Designing a Helical Minibinder Against Fructosamine Kinase

The target is a fructosamine kinase from Mycobacteriaceae, an enzyme of a family that phosphorylates sugar adducts, and the sequence shown may be one domain of it.

Target sequence: MTEFVKRHAGAPAGYFAWEAAGLQWLSSVDGGVPCATVVSVDATSLTLRRLDSVTPSPEAAYTFGSRLAVTHDAGAPAFGAGPDGWDGPGFFGPLSQLLPMSLRRHQRWGEFYAEERLAPMADLAAARLDASTRGLIDGVVRRCRAGDFDDDDQPARLHGDLWSGNLVWTPTGAVLIDPAAHAGHRETDLAMLALFGCPHYDAILAGYQRVRSLKPGWRNRIGLHQLFPLLAHVVLFGGGYARQTHAAARAALAP

Starting binder, 65 residues: MVEEKLRRYARELSEETGMSEEFILNYLRQLYEKNIEYFRKPKDPDELIRRIAKDFKEIFREFYR

Here is the predicted structure of the unmutated complex.
């Protein structure tokens, strides 16, 4: 019923169209995740329908997990690809401090993650990280480039910023907000959801795996997938994320 | 006023959990902003911040191990 308007004079050209395209792309999957409803969008603003909030439940979490797997399985043409029909750039972060996020396409996930996610963000974060952490991240980048983490999963339609604050529990089920939607590895959304903790996370995973089994060792790769958002948080919010970034890089190299 | 309350809760939670105060502050601030924007019936700031802090403890309980 009630609406709200996202507006920011300094937003990059195309940002609101980008967010709207992501919401529409994710919600277009039959049986997939519901997203915040776009009421209208123009060059300088995005109008969304407000949501009712309820306490999280394991039943809603299970259903959301199943719907997320369906959304991921809908697929995309290549890793890095933006929403269907989107020709513009991608963005990551809060409206007041948006970071560029490449939508260059790759056929292999490790190449995509190294070239379009880790290396560029590590360069931006470098001044806020010590030499030990930077060295670990360089090692992860080298292994990604070498294909050490590649598998046979198809590119999945990611929310792209799926931490628990972007999962809203409503009377009709869990709903996604604030996407950075693009094609990536399904494990990235699941790892991001674990980053800051999530209510009923095991129920989400159970519902997810009802639809799509996760590959052996996926939990050991959580740190790998959390590296990009942790680096982005170092760039945006400073060195309070450096310890977690270091730990994620170490974990990524352990498997 | 709200910012000062967020900083106070972040300091208290940091002392209780050992997690970075900066990390907790950014987490609380983002949740506060999303709840004010996205929810049809936003609570008053004191009630909202208290609820978020309680949820933080429940969500991050595994970090206390």
């Amino acid at each position: 019923m009630t609406e709200f308007v996202k507006r920011h004079a300094g937003a990059p050209a195309g940002y609101f169209a980008w967010e709207a395209a992501g919401l529409q792309w994710l919600s277009s999957v039959d049986g997939g995740v519901p997203c915040a409803t776009v009421v209208s969008v123009d060059a300088t603003s995005l109008t969304l329908r407000r949501l009712d909030s309820v306490t999280p439940s394991p039943e809603a979490a299970y259903t959301f997990g199943s719907r997320l797997a369906v959304t991921h399985d809908a697929g995309a043409p290549a890793f890095g690809a933006g929403p269907d029909g989107w020709d513009g750039p991608g963005f990551f972060g809060p409206l007041s401090q948006l970071l560029p996020m490449s939508l260059r396409r790759h056929q292999r996930w490790g190449e995509f993650y190294a070239e379009e996610r880790l290396a560029p963000m590590a360069d931006l974060a470098a001044a806020r990280l010590d030499a030990s952490t930077r060295g670990l991240i360089d090692g992860v980048v080298r292994r990604c480039r070498a294909g050490d983490f590649d598998d046979d999963d198809q590119p999945a339609r990611l929310h792209g910023d799926l931490w628990s604050g972007n999962l809203v529990w409503t009377p009709t089920g869990a709903v996604l907000i604030d996407p950075a939607a693009h094609a990536g590895h399904r494990e990235t959304d699941l790892a991001m959801l674990a980053l800051f903790g999530c209510p009923h996370y095991d129920a989400i995973l159970a519902g997810y795996q009802r639809v799509r089994s996760l590959k052996p060792g996926w939990r050991n790769r959580i740190g790998l997938h959390q590296l990009f958002p942790l680096l982005a948080h170092v760039v945006l919010f400073g060195g309070g994320y450096a310890r977690q970034t270091h730990a994620a890089a170490r974990a990524a190299l352990a498997p | 006023m709200v910012e000062e309350k967020l900083r106070r809760y972040a300091r208290e939670l940091s002392e209780e959990t050992g997690m970075s105060e900066e990390f907790i502050l950014n987490y609380l601030r983002q949740l506060y902003e999303k709840n004010i924007e996205y929810f049809r019936k936003p609570k008053d700031p004191d009630e909202l911040i208290r609820r978020i802090a309680k949820d933080f403890k429940e969500i991050f309980r595994e970090f206390y191990r």

The site on the target combines several surfaces. Loop residues W163, G165 and N166 lie near I177 and D178. Strand residues F4, K6 and L48 adjoin the R50 to S53 loop. The F196 to P199 loop and helix residues such as H233, F237, G240 and Y241 complete it. Helix 2 of the binder makes most of the contacts. Its Y27, Q30 and L31 lie against the target's W163; K34 reaches N166 and D178; Y38 sits among F4, K6, L48, I177 and D178. Helix 3 adds I59 and F60, beside G197, P199 and F196.

Every structure here, and every gain, loss or neutral effect, is a computed estimate, not a measurement. Each variant is built from the incumbent, the best design so far, and replaces it only if predicted to be better.

1. The first variant carries the substitutions K34R and I59V. It is expected to be a much weaker binder, so the incumbent stays. In the incumbent, K34 touches W163 and G165, hydrogen-bonds to N166 and forms a salt bridge with D178, while I59 rests on G197 and P199. The variant's complex is not predicted reliably, so its new contacts cannot be read. Arginine keeps the positive charge, so lost charge is not the explanation; its larger head group may fit poorly.

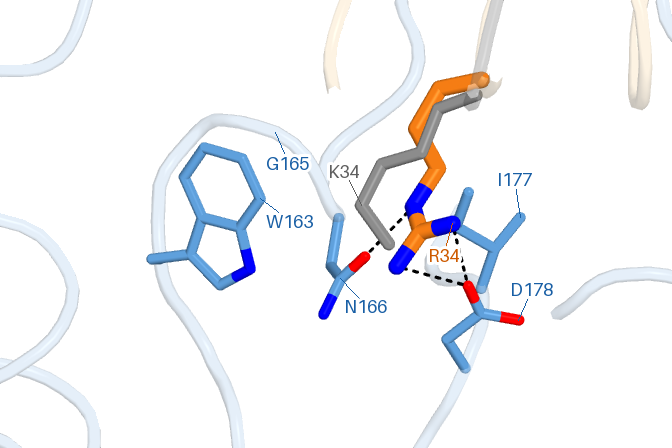
K34R, with the old side chain in gray, the new one in orange and target residues W163, G165, N166, I177 and D178 in blue. Only one of the repeated predictions is pictured each time, with dashes for its possible hydrogen bonds; the text follows the consensus of the predictions, so the two can differ.

2. Next come K34R, E37R and Y38L together. Predicted binding is greatly reduced, and the incumbent is kept. Besides the K34 contacts, this puts at risk E37, which touches F4 and bonds through its backbone to R50, and Y38, which hydrogen-bonds to K6 and D178. Again no dependable complex is predicted. One plausible factor is that leucine lacks tyrosine's broad aromatic ring, but three substitutions share the result.

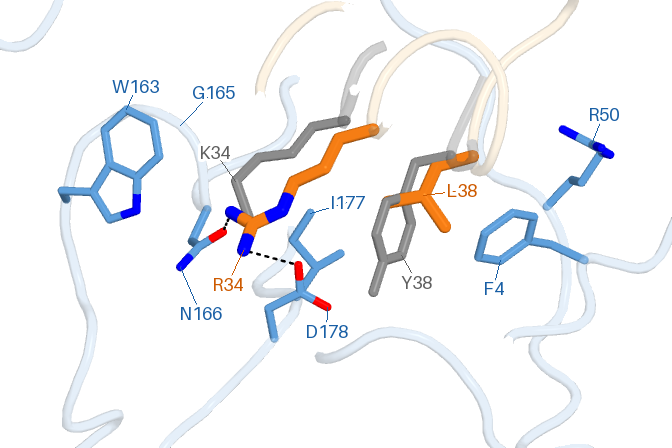
Y38L and K34R, drawn with target residues F4, R50, W163, G165, N166, I177 and D178.

3. This variant combines L31S, K34F and I59F. It is predicted to be strongly deleterious, leaving the incumbent in place. L31 offers a greasy surface to W163, and K34 offers a positive charge to D178; the variant's own interface is too uncertain to describe. Phenylalanine cannot replace the salt bridge to D178, which probably hurts, though the separate effects remain unknown.

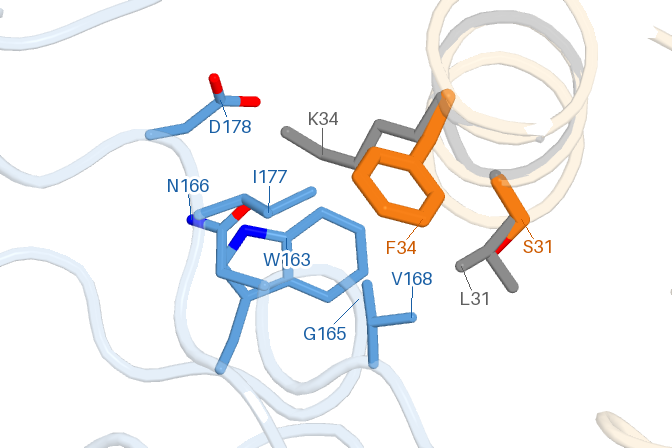
K34F and L31S, with the variant laid onto the earlier design's pose, beside target residues W163, G165, N166, V168, I177 and D178.

4. Here Y27W, K34N and Y38R are made at once. The variant is expected to have far lower affinity, and the incumbent remains. Y27 begins against W163 and F196, K34 at N166 and D178, and Y38 in its pocket of strand and loop residues. The prediction does not settle on a trustworthy bound arrangement. Asparagine is shorter than lysine and uncharged, so a lost salt bridge to D178 may contribute.

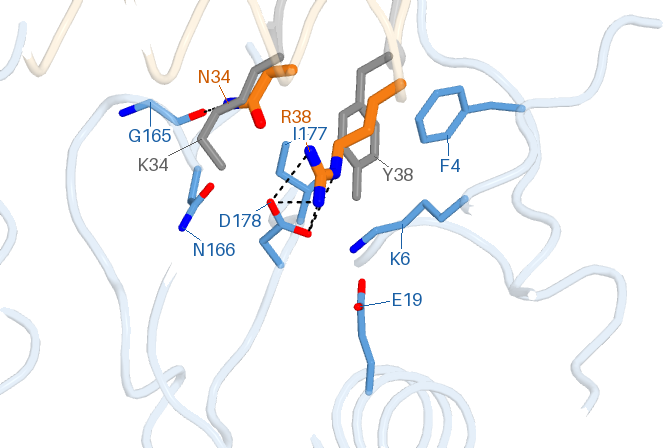
Y38R and K34N, shown with target residues F4, K6, E19, G165, N166, I177 and D178.

5. The substitutions are Y38I and F60M. Predicted binding is far weaker; the incumbent stands. This time the contacts are readable. I38 still touches F4 and I177, adds L51 and keeps the backbone bond to L51, but loses K6, L48 and D178. M60 only grazes F196 and G197. New contacts from F23 to Q244 and from I59 to C198 do not rescue the variant. The smaller, non-aromatic isoleucine probably fills the site less well, although F60M may share the blame.

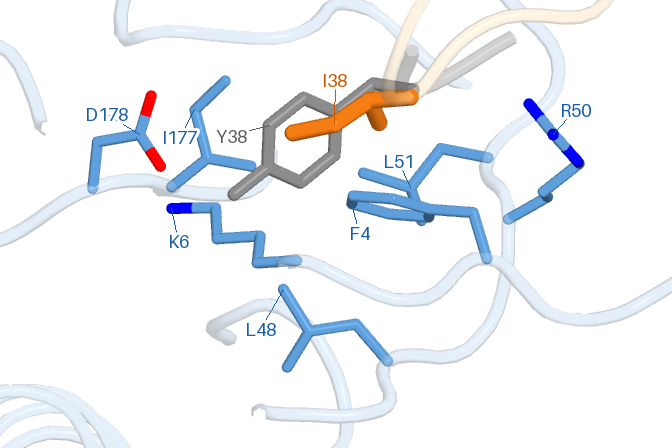
Y38I, with target residues F4, K6, L48, R50, L51, I177 and D178.

6. Q30M is paired with I59V. This variant is predicted to diminish binding, and it is set aside. Yet M30 still lies against W163, as Q30 does, and V59 still meets G197 and P199. The listed contacts therefore do not explain the loss, and neither substitution can be singled out.

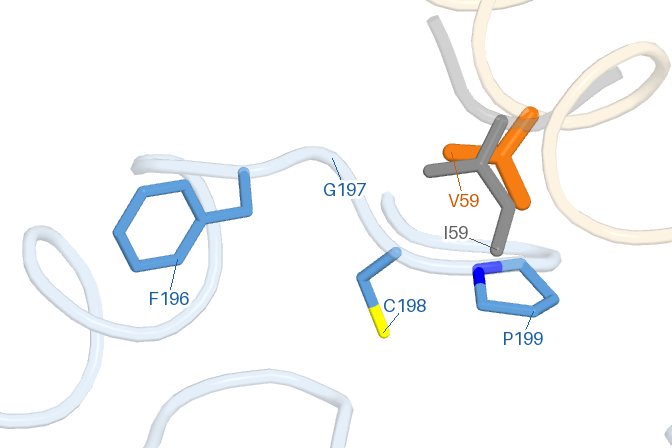
I59V, beside target residues F196, G197, C198 and P199.

7. Two neighbors change together, Q30E and L31E. The effect is predicted to be severely deleterious, so the incumbent holds. Both original side chains rest on W163, and the altered complex cannot be placed with confidence. Putting two negative charges against a largely nonpolar aromatic surface is a likely cost, but the pair is not separated.

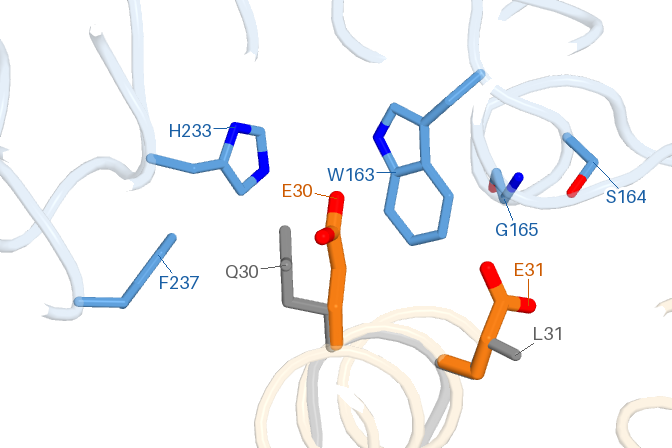
Q30E and L31E, with the variant laid onto the earlier design's pose, near target residues W163, S164, G165, H233 and F237.

8. E37A and Y38W are tried next. Predicted binding is essentially unchanged, which is not enough to replace the incumbent. A37 retains E37's contact with F4 and its backbone bond to R50. W38 gives up the hydrogen bonds to K6 and D178 but touches F4, A36, L48, L51 and I177. The large aromatic side chain may compensate for the lost polar contacts.

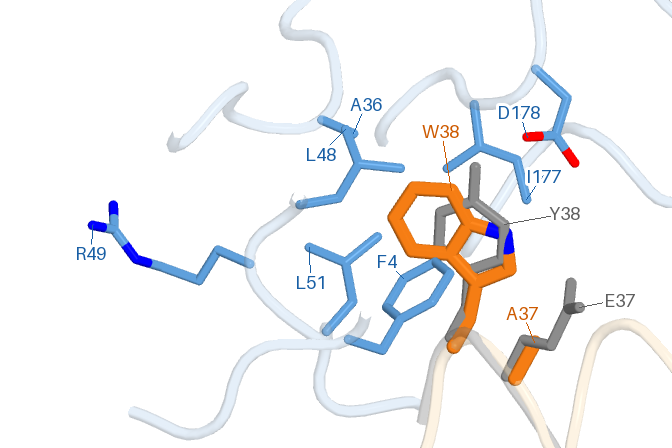
Y38W and E37A, with target residues F4, A36, L48, R49, L51, I177 and D178.

9. This variant makes K34F and F39N. It is expected to bind much more weakly, and the incumbent continues. F39 starts against S53 and V168, while K34 engages N166 and D178. With no reliable complex to inspect, what replaces those contacts is unknown. Asparagine is smaller and more polar than phenylalanine, so it may cover V168 poorly; losing the lysine is an equally open explanation.

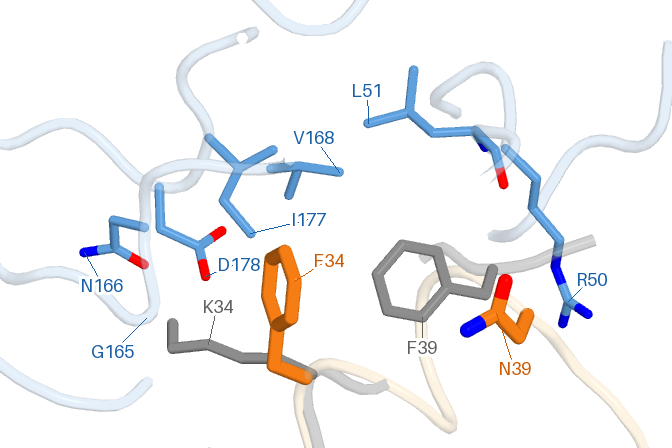
K34F and F39N, with the variant laid onto the earlier design's pose, beside target residues R50, L51, G165, N166, V168, I177 and D178.

10. E22L and F60V are combined. They are predicted to be neutral overall, and the incumbent is retained. E22 touches G238, and its side chain hydrogen-bonds to the backbone of G240; L22 merely brushes G240. F60 loses its contact with F196, since V60 has no lasting target contact. These contacts may contribute little, though opposing effects could also cancel.

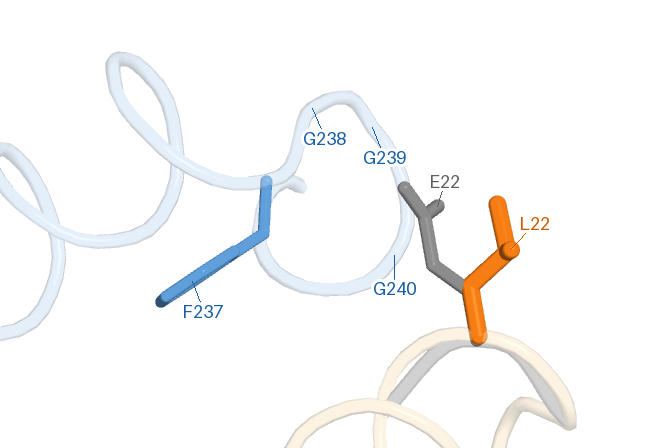
E22L, with target residues F237, G238, G239 and G240.

11. Now K34L, Y38V and F39N change three positions along helix 2. Affinity is expected to fall sharply, so nothing is carried forward. The incumbent's side chains here serve D178, the F4 and K6 region, and V168 respectively. The new complex is again unresolved. Leucine and valine cannot supply the lost charge and aromatic ring, a plausible but unseparated cause.

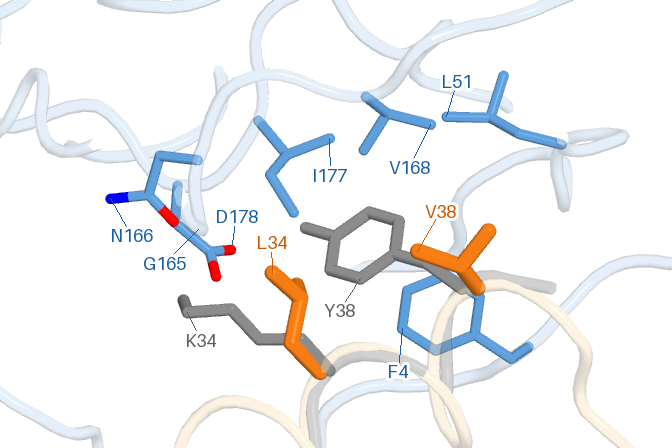
Y38V and K34L, with the variant laid onto the earlier design's pose, near target residues F4, L51, G165, N166, V168, I177 and D178.

12. The pair is N26F and K34Y. This variant is predicted to be a far weaker binder, and the incumbent stays. N26 touches F237, and K34 holds its salt bridge with D178. The altered interface cannot be read with confidence. Tyrosine has no positive charge to offer D178, which may matter, but this result alone cannot judge N26F.

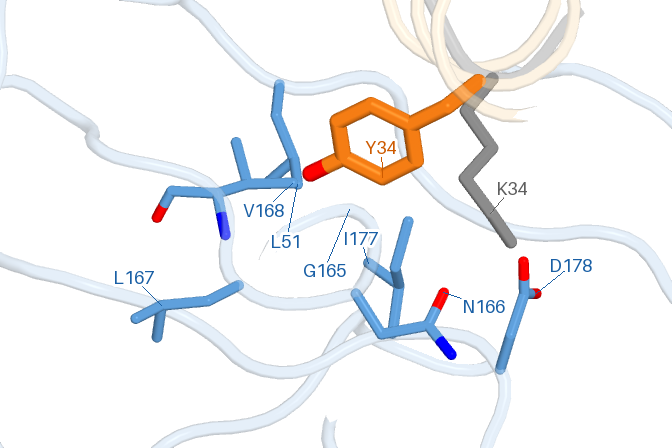
K34Y, with the variant laid onto the earlier design's pose, beside target residues L51, G165, N166, L167, V168, I177 and D178.

13. Q30I is made with I36D. The change is predicted to be deleterious, and the incumbent is preserved. I30 keeps the contact with W163, and D36, like I36, lies only at the edge of R50. The contacts offer no clear reason for the decline.

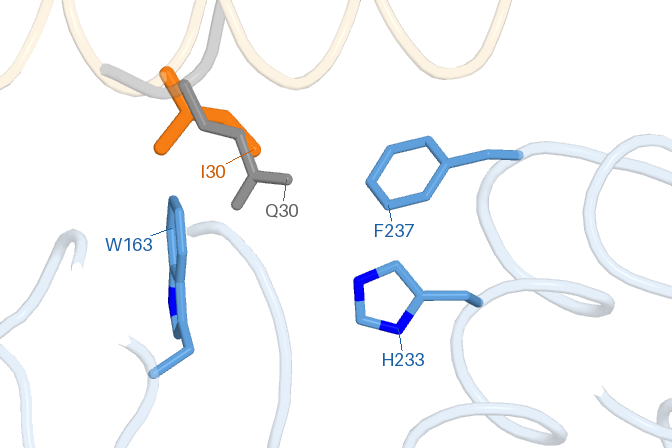
Q30I, with target residues W163, H233 and F237.

14. The substitutions are F23L and R61K. Together they are predicted to boost binding, so this variant becomes the incumbent. F23 touches F196 and Y241; L23 keeps only Y241. N26 gains a hydrogen bond to Y241, while E22 loses its bond to the backbone of G240. Position 61 has no steady target contact before or after. The smaller leucine may make room for a better local fit, but R61K is not tested separately.

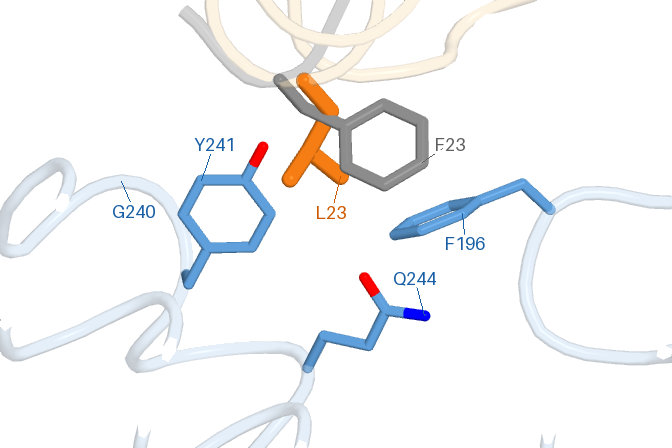
F23L, beside target residues F196, G240, Y241 and Q244.

15. From this incumbent, the variant adds Y27F, E62D and F63V. Predicted binding is reduced, and the additions are dropped. F27 keeps F196 but loses W163. D62 loses the side-chain bond E62 makes to the backbone of H200. V63 only skims G197, whereas F63 also meets A194 and Y201. Valine's smaller surface is a reasonable partial explanation.

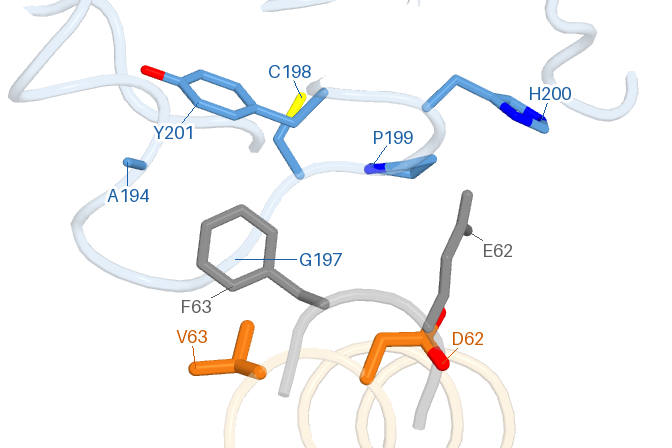
F63V and E62D, with target residues A194, G197, C198, P199, H200 and Y201.

16. L31V and F39I come next. The variant is expected to enhance affinity and becomes the incumbent. V31 remains on W163. I39 keeps the backbone bond to R50 and the contact with S53, but gives up L51, D52 and V168. Nearby, I36 gains a backbone bond to R50, and R40 gains contact with T2 and a backbone bond to L51. The smaller side chains may let this end of the helix settle closer, though credit cannot be divided.

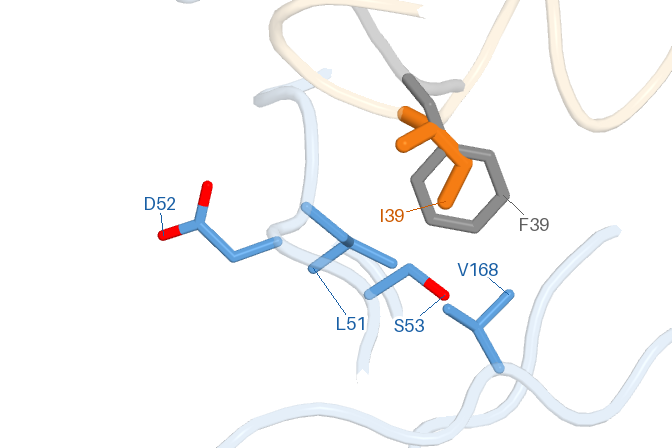
F39I, shown with target residues L51, D52, S53 and V168.

17. N26F, E37D and R40S are introduced together. Predicted binding is improved, and all three are carried forward. N26 touches only F237; F26 meets W163, F196, H233 and F237. D37 stays on F4 and gains a backbone bond to R50. S40 loses R40's salt bridge with D52 and its bond to L51. S20 now bonds to the backbone of G240, and E22 gains contact with G240 and a backbone bond to Y241. K34 loses contact with G165, and I39 its bond to R50. The large aromatic ring at 26 plausibly suits its aromatic surroundings, but the trio is not separated.

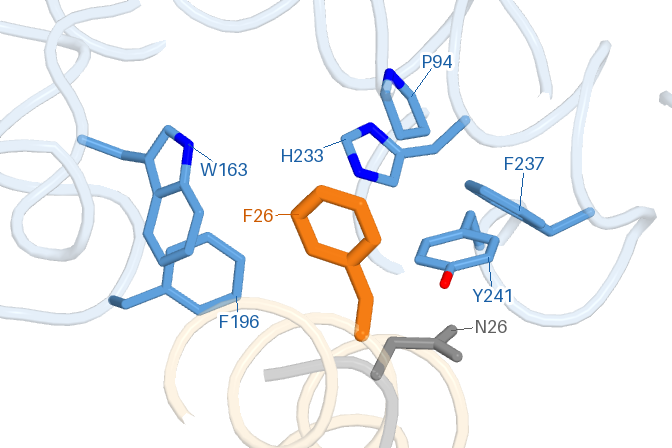
N26F, with target residues P94, W163, F196, H233, F237 and Y241.

18. This variant makes F26L and I39F. It is predicted to be strongly deleterious, so the incumbent remains. L26 retains only F237 of the four contacts F26 makes. F39 gains V168 and a backbone bond to R50 while keeping L51 and S53. S20 loses its bond to G240, and E22 its contact there. The loss of aromatic surface at 26 may outweigh the gains at 39, although the two changes are not isolated.

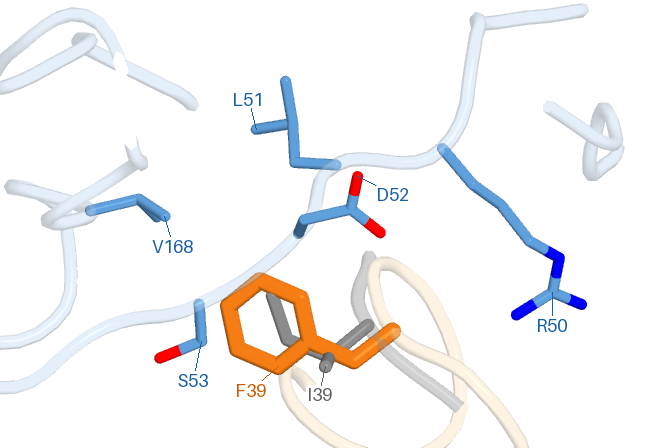
I39F, beside target residues R50, L51, D52, S53 and V168.

The best design overall is the incumbent from variant 17, predicted to be a far stronger binder than the starting design. It carries F23L, N26F, L31V, E37D, F39I, R40S and R61K.

Final binder: MVEEKLRRYARELSEETGMSEELILFYLRQVYEKNIDYISKPKDPDELIRRIAKDFKEIFKEFYR

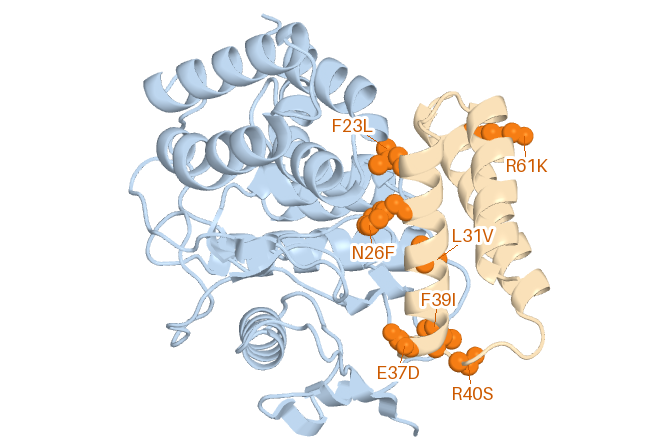
The whole final complex, with the target in pale blue, the binder in pale orange and the side chains that differ from the start as orange spheres.

What does this target want from a binder? The predictions favor a helix that meets W163 and the nearby aromatic residues with well-fitted nonpolar side chains, then places a lysine near D178 and a large aromatic residue near F4.

Position 34 favors lysine: arginine, asparagine, phenylalanine, leucine and tyrosine all appear only in much weaker predicted variants, though always with other changes. Charge alone is not enough, since arginine keeps it. Position 38 favors tyrosine, with tryptophan tolerated alongside E37A; leucine, isoleucine, valine and arginine all accompany large predicted losses.

At position 26, phenylalanine belongs to an improved combination and contacts four target residues, although it also appears in a failed pairing with K34Y. Leucine at 23, valine at 31 and isoleucine at 39 occur in improved combinations, so moderate nonpolar side chains seem to suit these places. Serine or glutamate at 31, and asparagine at 39, are best avoided. Position 30 is safest left as glutamine, since methionine, isoleucine and glutamate all accompany losses.

Position 37 accepts aspartate and probably alanine, while arginine appears only in a much weaker variant. On helix 3, the predictions favor keeping I59 and F63 against the F196 to P199 loop and its neighbors. Because substitutions are tested in groups, these are preferences to test one at a time, not settled rules.